# Editing a minibinder against a Kringle domain

The target is the Kringle domain of mouse hepatocyte growth factor-like protein.

Target sequence: CYHGSGEQYRGSVSKTRKGVQCQHWSSETPHKPQFTPTSAPQAGLEANFCRNPDGDSHGPWCYTLDPDILFDYCALQRC

Starting binder: RSEEDREEAAALRALIRKAERFLRRYERILRAAPPGSPEARELRAMIRVLRRQLRRLRRELAEVLAS

A model of the two together, with the target as the first chain:
């Protein structure tokens, strides 16, 4: 689970709420991310783990490996 | 069933707002990019994906609200 909006979440969940696998934050395929370990080094953008680098009030999210889905929220619950 | 519909609608509304924010940012960056550049081509491709996703999200939300 995550607290608040999940801005401090550093767990290893890597799937969206629909079961789609997350894209790695350092990858540029299938989608070129705006938030990367380089552009947002304090956001914990490790591997393909769900994170909240932009302060989204709904919760942690990721770019997805589905080329037709840029991003979605993750299979995580608020604590 | 109503609680699940409310949760789904909340996620869809949040996704739609996020997609609209990303779209506005990409369109702004595209307007500033050199015409015909690799950057402009990448932005147009991302905008197409995002617009398709946004249409699906809006349809899904309408379906949830109509149930």
């Amino acid at each position: 689970c995550y607290h608040g909006s999940g801005e401090q979440y550093r767990g290893s969940v890597s799937k969206t709420r629909k079961g789609v696998q997350c894209q790695h934050w350092s990858s540029e395929t299938p989608h070129k991310p705006q938030f990367t370990p380089t552009s947002a080094p304090q956001a914990g953008l490790e591997a393909n783990f769900c994170r909240n680098p932009d302060g989204d009030s709904h919760g942690p999210w990721c770019y997805t490996l589905d080329p037709d889905i840029l991003f979605d929220y993750c299979a995580l619950q608020r604590c | 069933r109503s609680e699940e519909d409310r949760e789904e609608a909340a996620a869809l509304r949040a996704l739609i707002r996020k997609a609209e924010r990303f779209l506005r940012r990409y369109e702004r960056i595209l307007r500033a990019a050199p015409p015909g550049s690799p950057e402009a081509r990448e932005l147009r491709a991302m905008i197409r994906v995002l617009r398709r996703q946004l249409r699906r999200l809006r349809r899904e939300l309408a379906e949830v609200l109509a149930s």

Every structure and change in binding described here is computed rather than measured.

## A11T and E27Q

What happens when the binder's first helix takes A11T and E27Q? A11 rests against target R17, while E27 has no steady contact.

The pair is expected to help and becomes the baseline, the design that receives further edits. T11 keeps target R17 and adds packing and a hydrogen bond with H58. Its hydroxyl is a plausible cause, though neither edit is tested alone.

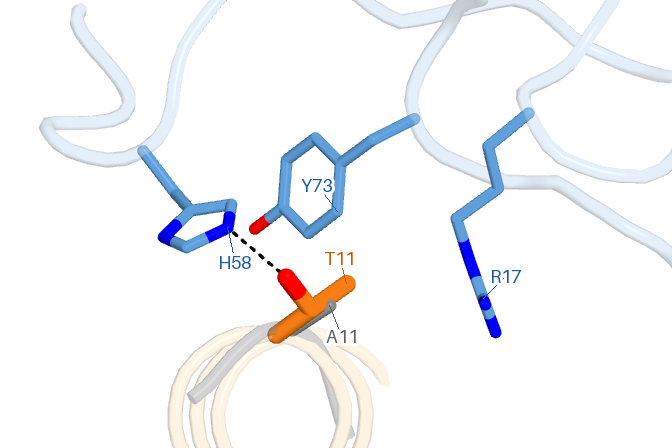
A11T beside target R17, H58 and Y73, with the old side chain gray, the new one orange and target residues blue. Only one of the repeated predictions is pictured each time, with dashes for its possible hydrogen bonds; the text goes by what most predictions agree on, which may be fewer bonds.

## Y26W

How does Y26W fare, replacing a first-helix tyrosine that only grazes target K32, Q34 and L70?

Predicted binding is about the same, so Y26 stays. The larger ring settles against target L70, but binder contacts with target F71, W61 and K32 drop away elsewhere, perhaps cancelling any benefit.

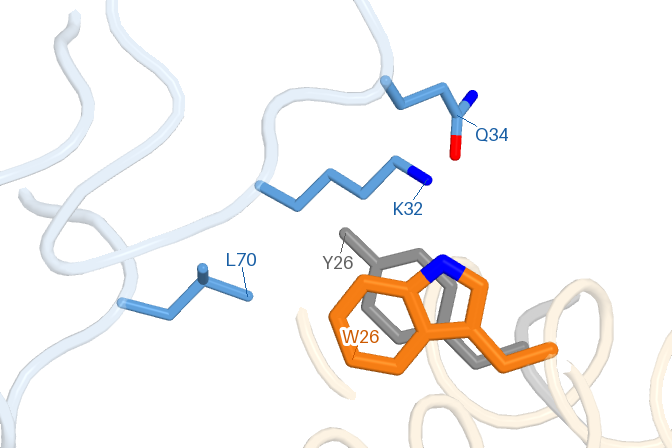
Y26W with target K32, Q34 and L70.

## F22T

What does F22T do, where the first helix lays a ring against target F35, W61, L70 and F71?

This candidate is expected to be a stronger binder and becomes the baseline. T22 retains only target F71, so the contacts do not explain the improvement.

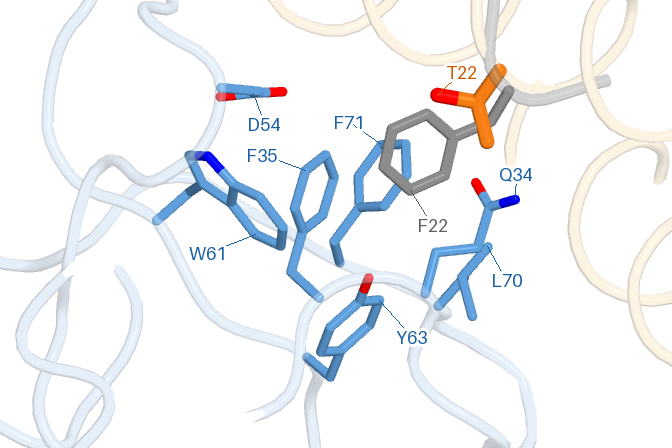
F22T among target residues including F35, W61, L70 and F71.

## R25M

One turn along, binder R25 leans on target Q34. Does removing its charge with R25M matter?

No real change is predicted, and the baseline stands. Methionine also lies against Q34, suggesting that this contact needs no charge.

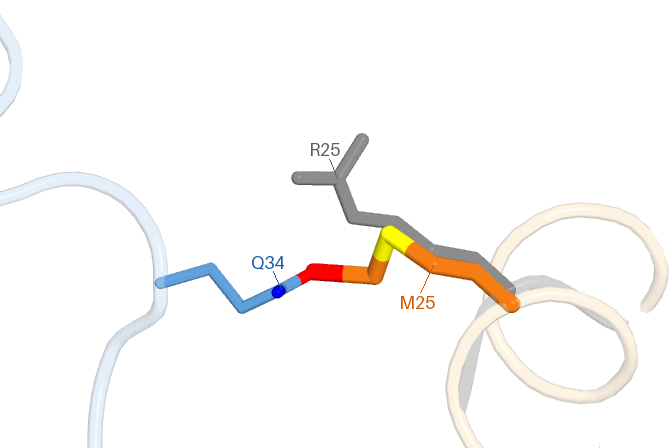
R25M next to target Q34.

## T22E

Binder T22 touches target F71. What follows from making it acidic with T22E?

The edit is expected to hurt and is dropped. E22 still reaches F71, but binder E42 loses its salt bridge to target K32. A carboxylate may be poorly suited to this aromatic patch, where it would have to shed water.

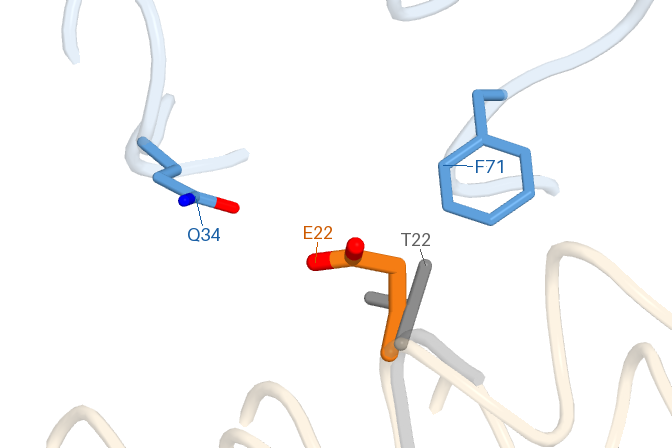
T22E with target Q34 and F71.

## T22W and R25M

What if T22W and R25M together replace the residues touching target F71 and Q34?

Expected binding holds level, and neither edit is kept. W22 spreads across target Q34, W61, Y63, L70 and F71, while M25 only brushes Q34. The wider footprint brings no predicted advantage.

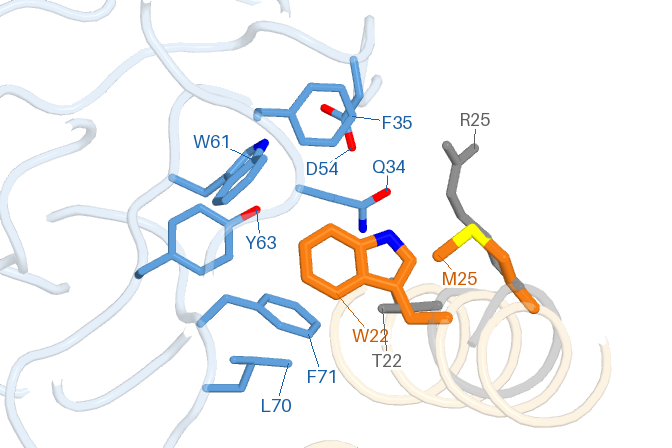
T22W and R25M near target Q34, W61, Y63, L70 and F71.

## T22E and P34E

How does T22E behave alongside P34E? T22 meets target F71, whereas P34 sits in the binder's connecting loop without a lasting target contact.

The result is a predicted loss, leaving the baseline in place. E22 touches F71, and E34 finds no partner. Since T22E alone also gives a predicted loss, it is the likelier cause.

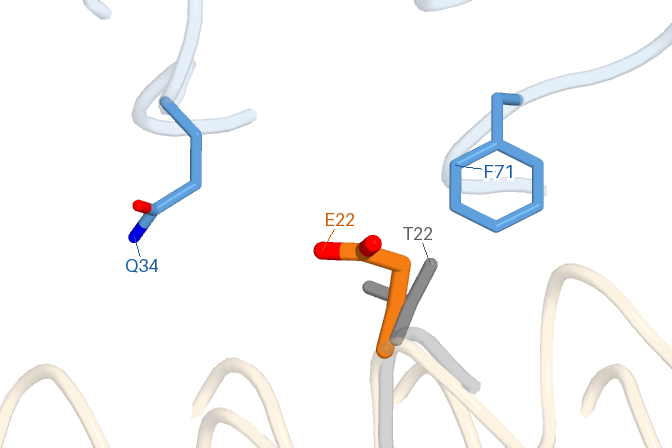
T22E beside target Q34 and F71.

## L15Q

First-helix L15 nestles against target F71, D72 and Y73. What is the effect of L15Q?

This candidate is expected to be a weaker binder, so L15 stays. Glutamine hydrogen-bonds to target R17, D72 and the F71 backbone, but both it and binder T22 lose their packing against F71. The new polar bonds probably fail to repay the lost hydrophobic contact.

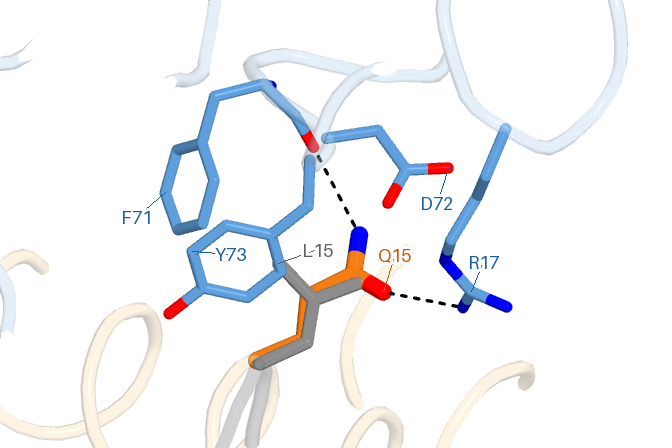
L15Q with target R17, F71, D72 and Y73.

## T22W and I29M

What comes of pairing T22W with I29M? T22 contacts target F71, while I29, farther along the first helix, has no regular partner.

Predicted binding hardly moves, and the baseline is unchanged. W22 covers target W61, Y63, L70 and F71. M29 skims target Q34 as binder R25 loses that contact. Again, the extra aromatic packing seems to add little.

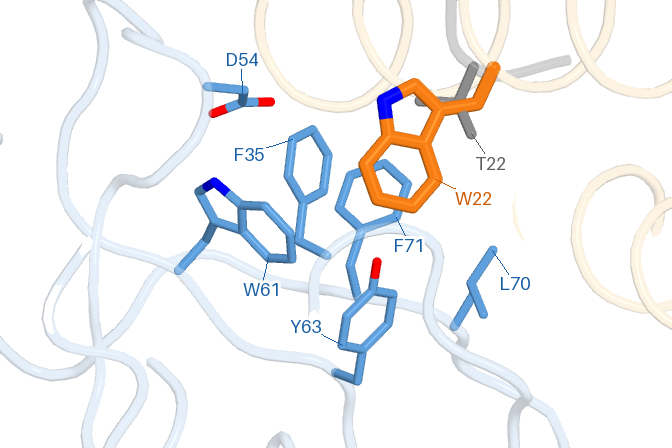
T22W near target W61, Y63, L70 and F71.

## A14R and Y26S

How does the first helix respond to A14R and Y26S? A14 lies against target H58 and Y73, with a backbone hydrogen bond to Y73, and Y26 now rests on target L70.

A slight loss is predicted, and both edits are set aside. R14 hydrogen-bonds to target S57 and H58 but leaves Y73, while S26 scarcely reaches target Q34. Binder T11 also loses its hold on H58. Arginine may compete with it, though Y26S could contribute too.

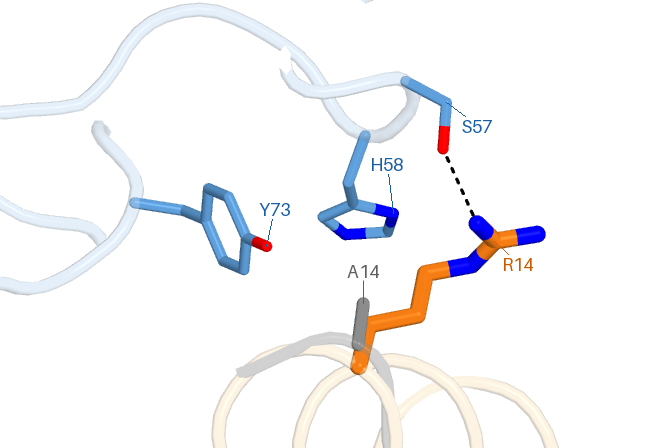
A14R with target S57, H58 and Y73.

## M46A and R56Q

On the second helix, M46 touches target K32, and R56 lies against target D68 and hydrogen-bonds to its backbone. What do M46A and R56Q do?

They are expected to help slightly and join the baseline. Neither new residue contacts the target consistently. The old contacts thus appear dispensable, but their removal does not explain the gain.

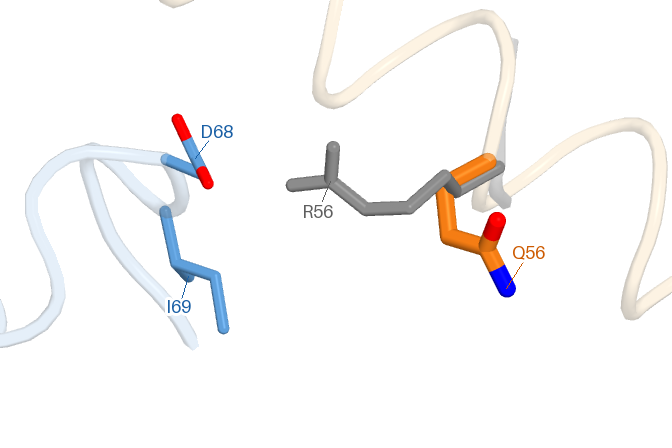
R56Q with target D68 and I69.

## R25M, E42D and L57D

What happens with R25M, E42D and L57D combined? R25 touches and hydrogen-bonds to target Q34. On the second helix, E42 forms a salt bridge with target K32, and L57 grazes target R17.

The prediction is essentially unchanged, so none is carried forward. D42 preserves the bridge, suggesting that either acid can serve. M25 only brushes Q34, D57 has no steady partner, and binder E8 loses its bridge to target R17.

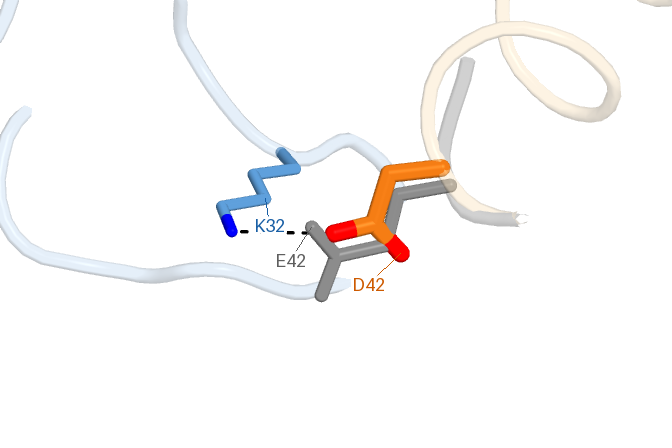
E42D beside target K32.

## E42W and Q53Y

How do two aromatic edits, E42W and Q53Y, fare on the second helix? E42 pairs with target K32, while Q53 touches target I69 and hydrogen-bonds to the backbone of L70 and F71.

They bring a large predicted loss and are discarded. W42 touches K32 without a salt bridge. Y53 meets I69 and F71, keeping the backbone bond to F71 but losing the one to L70. Binder L15 and V49 also lose packing. Lost polar pairing and added bulk may both matter, but the edits' shares cannot be separated.

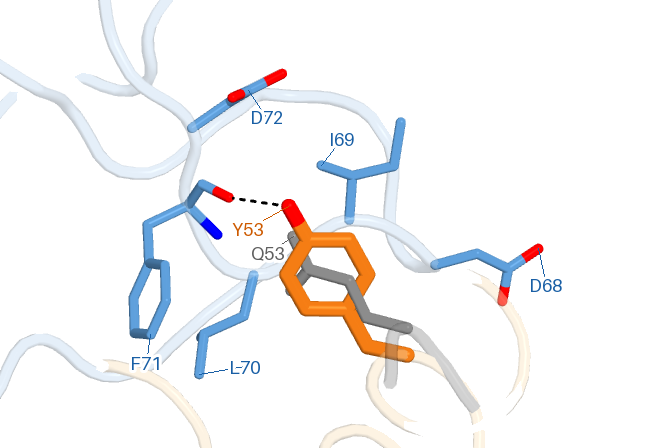
Q53Y with target D68, I69, L70, F71 and D72.

## K18I, A19R and Y26N

What follows from K18I, A19R and Y26N on the first helix? Binder K18 forms salt bridges with target D54 and D56 and lies along W61 and F71. A19 touches target F71, and Y26 here meets target Q34.

This candidate is expected to be a far weaker binder, and the baseline stands. It cannot be placed reliably on the target, so its contacts are unknown. Losing a lysine suited to this acidic, aromatic site is a plausible cause, but crowding by R19 or the edit at 26 could also contribute.

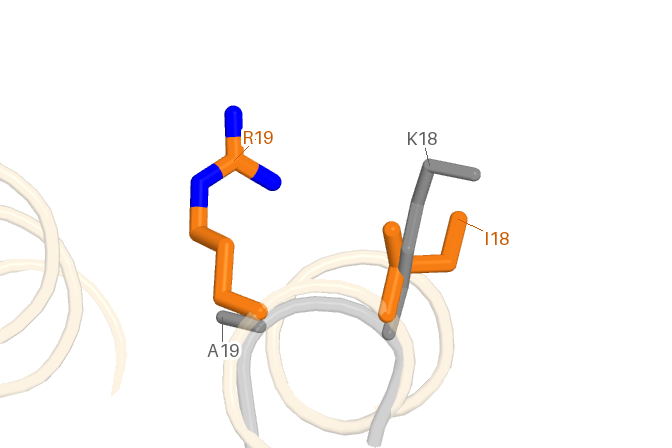
K18I and A19R, with the baseline binder overlaid on the candidate's pose.

## T22W

What does T22W do alone, replacing the threonine against target F71?

Neither gain nor loss is predicted, and T22 stays. Tryptophan reaches target W61, Y63, L70 and F71, and binder Y26 gains a hydrogen bond to target Q34. Because this large ring matches threonine, size alone is unlikely to explain phenylalanine's poorer showing.

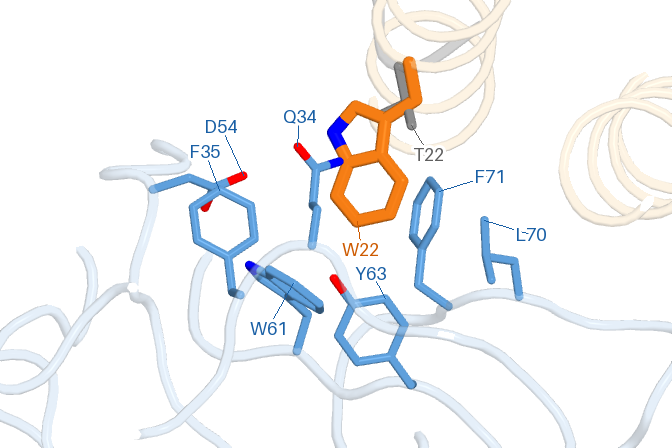
T22W among target Q34, W61, Y63, L70 and F71.

## R1M, R25M and L43S

How do R1M, R25M and L43S work together? R25 touches and hydrogen-bonds to target Q34. Neither R1, at the binder's N-terminus, nor L43, on its second helix, has a steady target contact.

The combination gives a predicted gain and becomes the baseline. M25 rests on Q34 without the hydrogen bond, while M1 and S43 stay off the interface. R25M alone is neutral in an earlier baseline, so the other edits or the combination may matter, but the contacts offer no explanation.

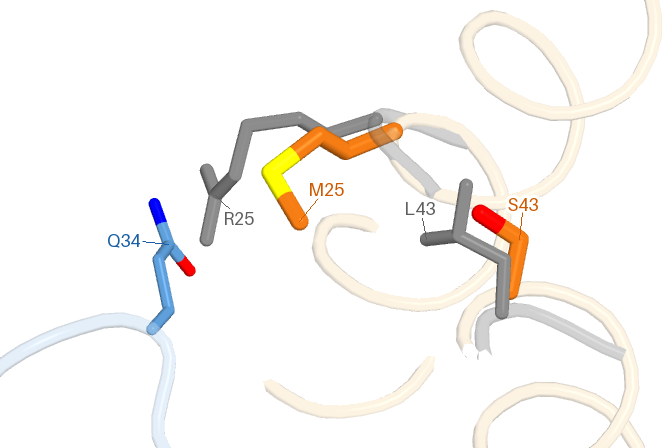
R25M and L43S, shown with target Q34.

## What the predictions favor

The best design carries R1M, A11T, F22T, R25M, E27Q, L43S, M46A and R56Q. It is expected to be a far stronger binder than the start, and its interface is modelled with confidence.

Its sequence: MSEEDREEAATLRALIRKAERTLRMYQRILRAAPPGSPEARESRAAIRVLRRQLRQLRRELAEVLAS

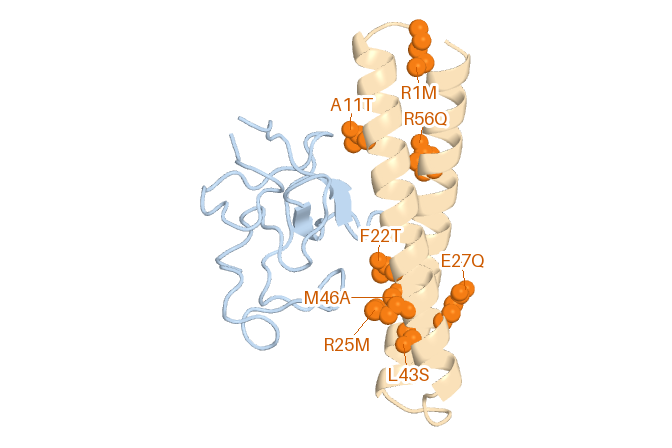
The whole complex, with the target pale blue, the binder pale orange and side chains that differ from the start as orange spheres.

On the binder's first helix, the predictions favor a hydrophobic leucine at 15 against target F71 and Y73, and a lysine at 18 reaching target D54 and D56. Small residues at 14 and 19 and a threonine at 11, bonded to target H58, complete this face, although the evidence for 11, 14, 18 and 19 comes from combined edits. Position 22 accepts threonine or tryptophan, and 25 accepts arginine or methionine.

On the second helix, they favor keeping an acid at 42 for target K32 and a glutamine at 53 for the backbone of target L70 and F71, with hydrophobic V49 and L50 against target L70. In the best design, binder E8, R52 and E60 also form salt bridges with target R17, D68 and K18, respectively.

The predictions disfavor glutamine at 15, glutamate at 22, aromatics at 42 and 53 together, and the combination of K18I, A19R and Y26N. Preserving hydrophobic packing around target F71 and the polar pairings beside it appears to count for more than adding contacts.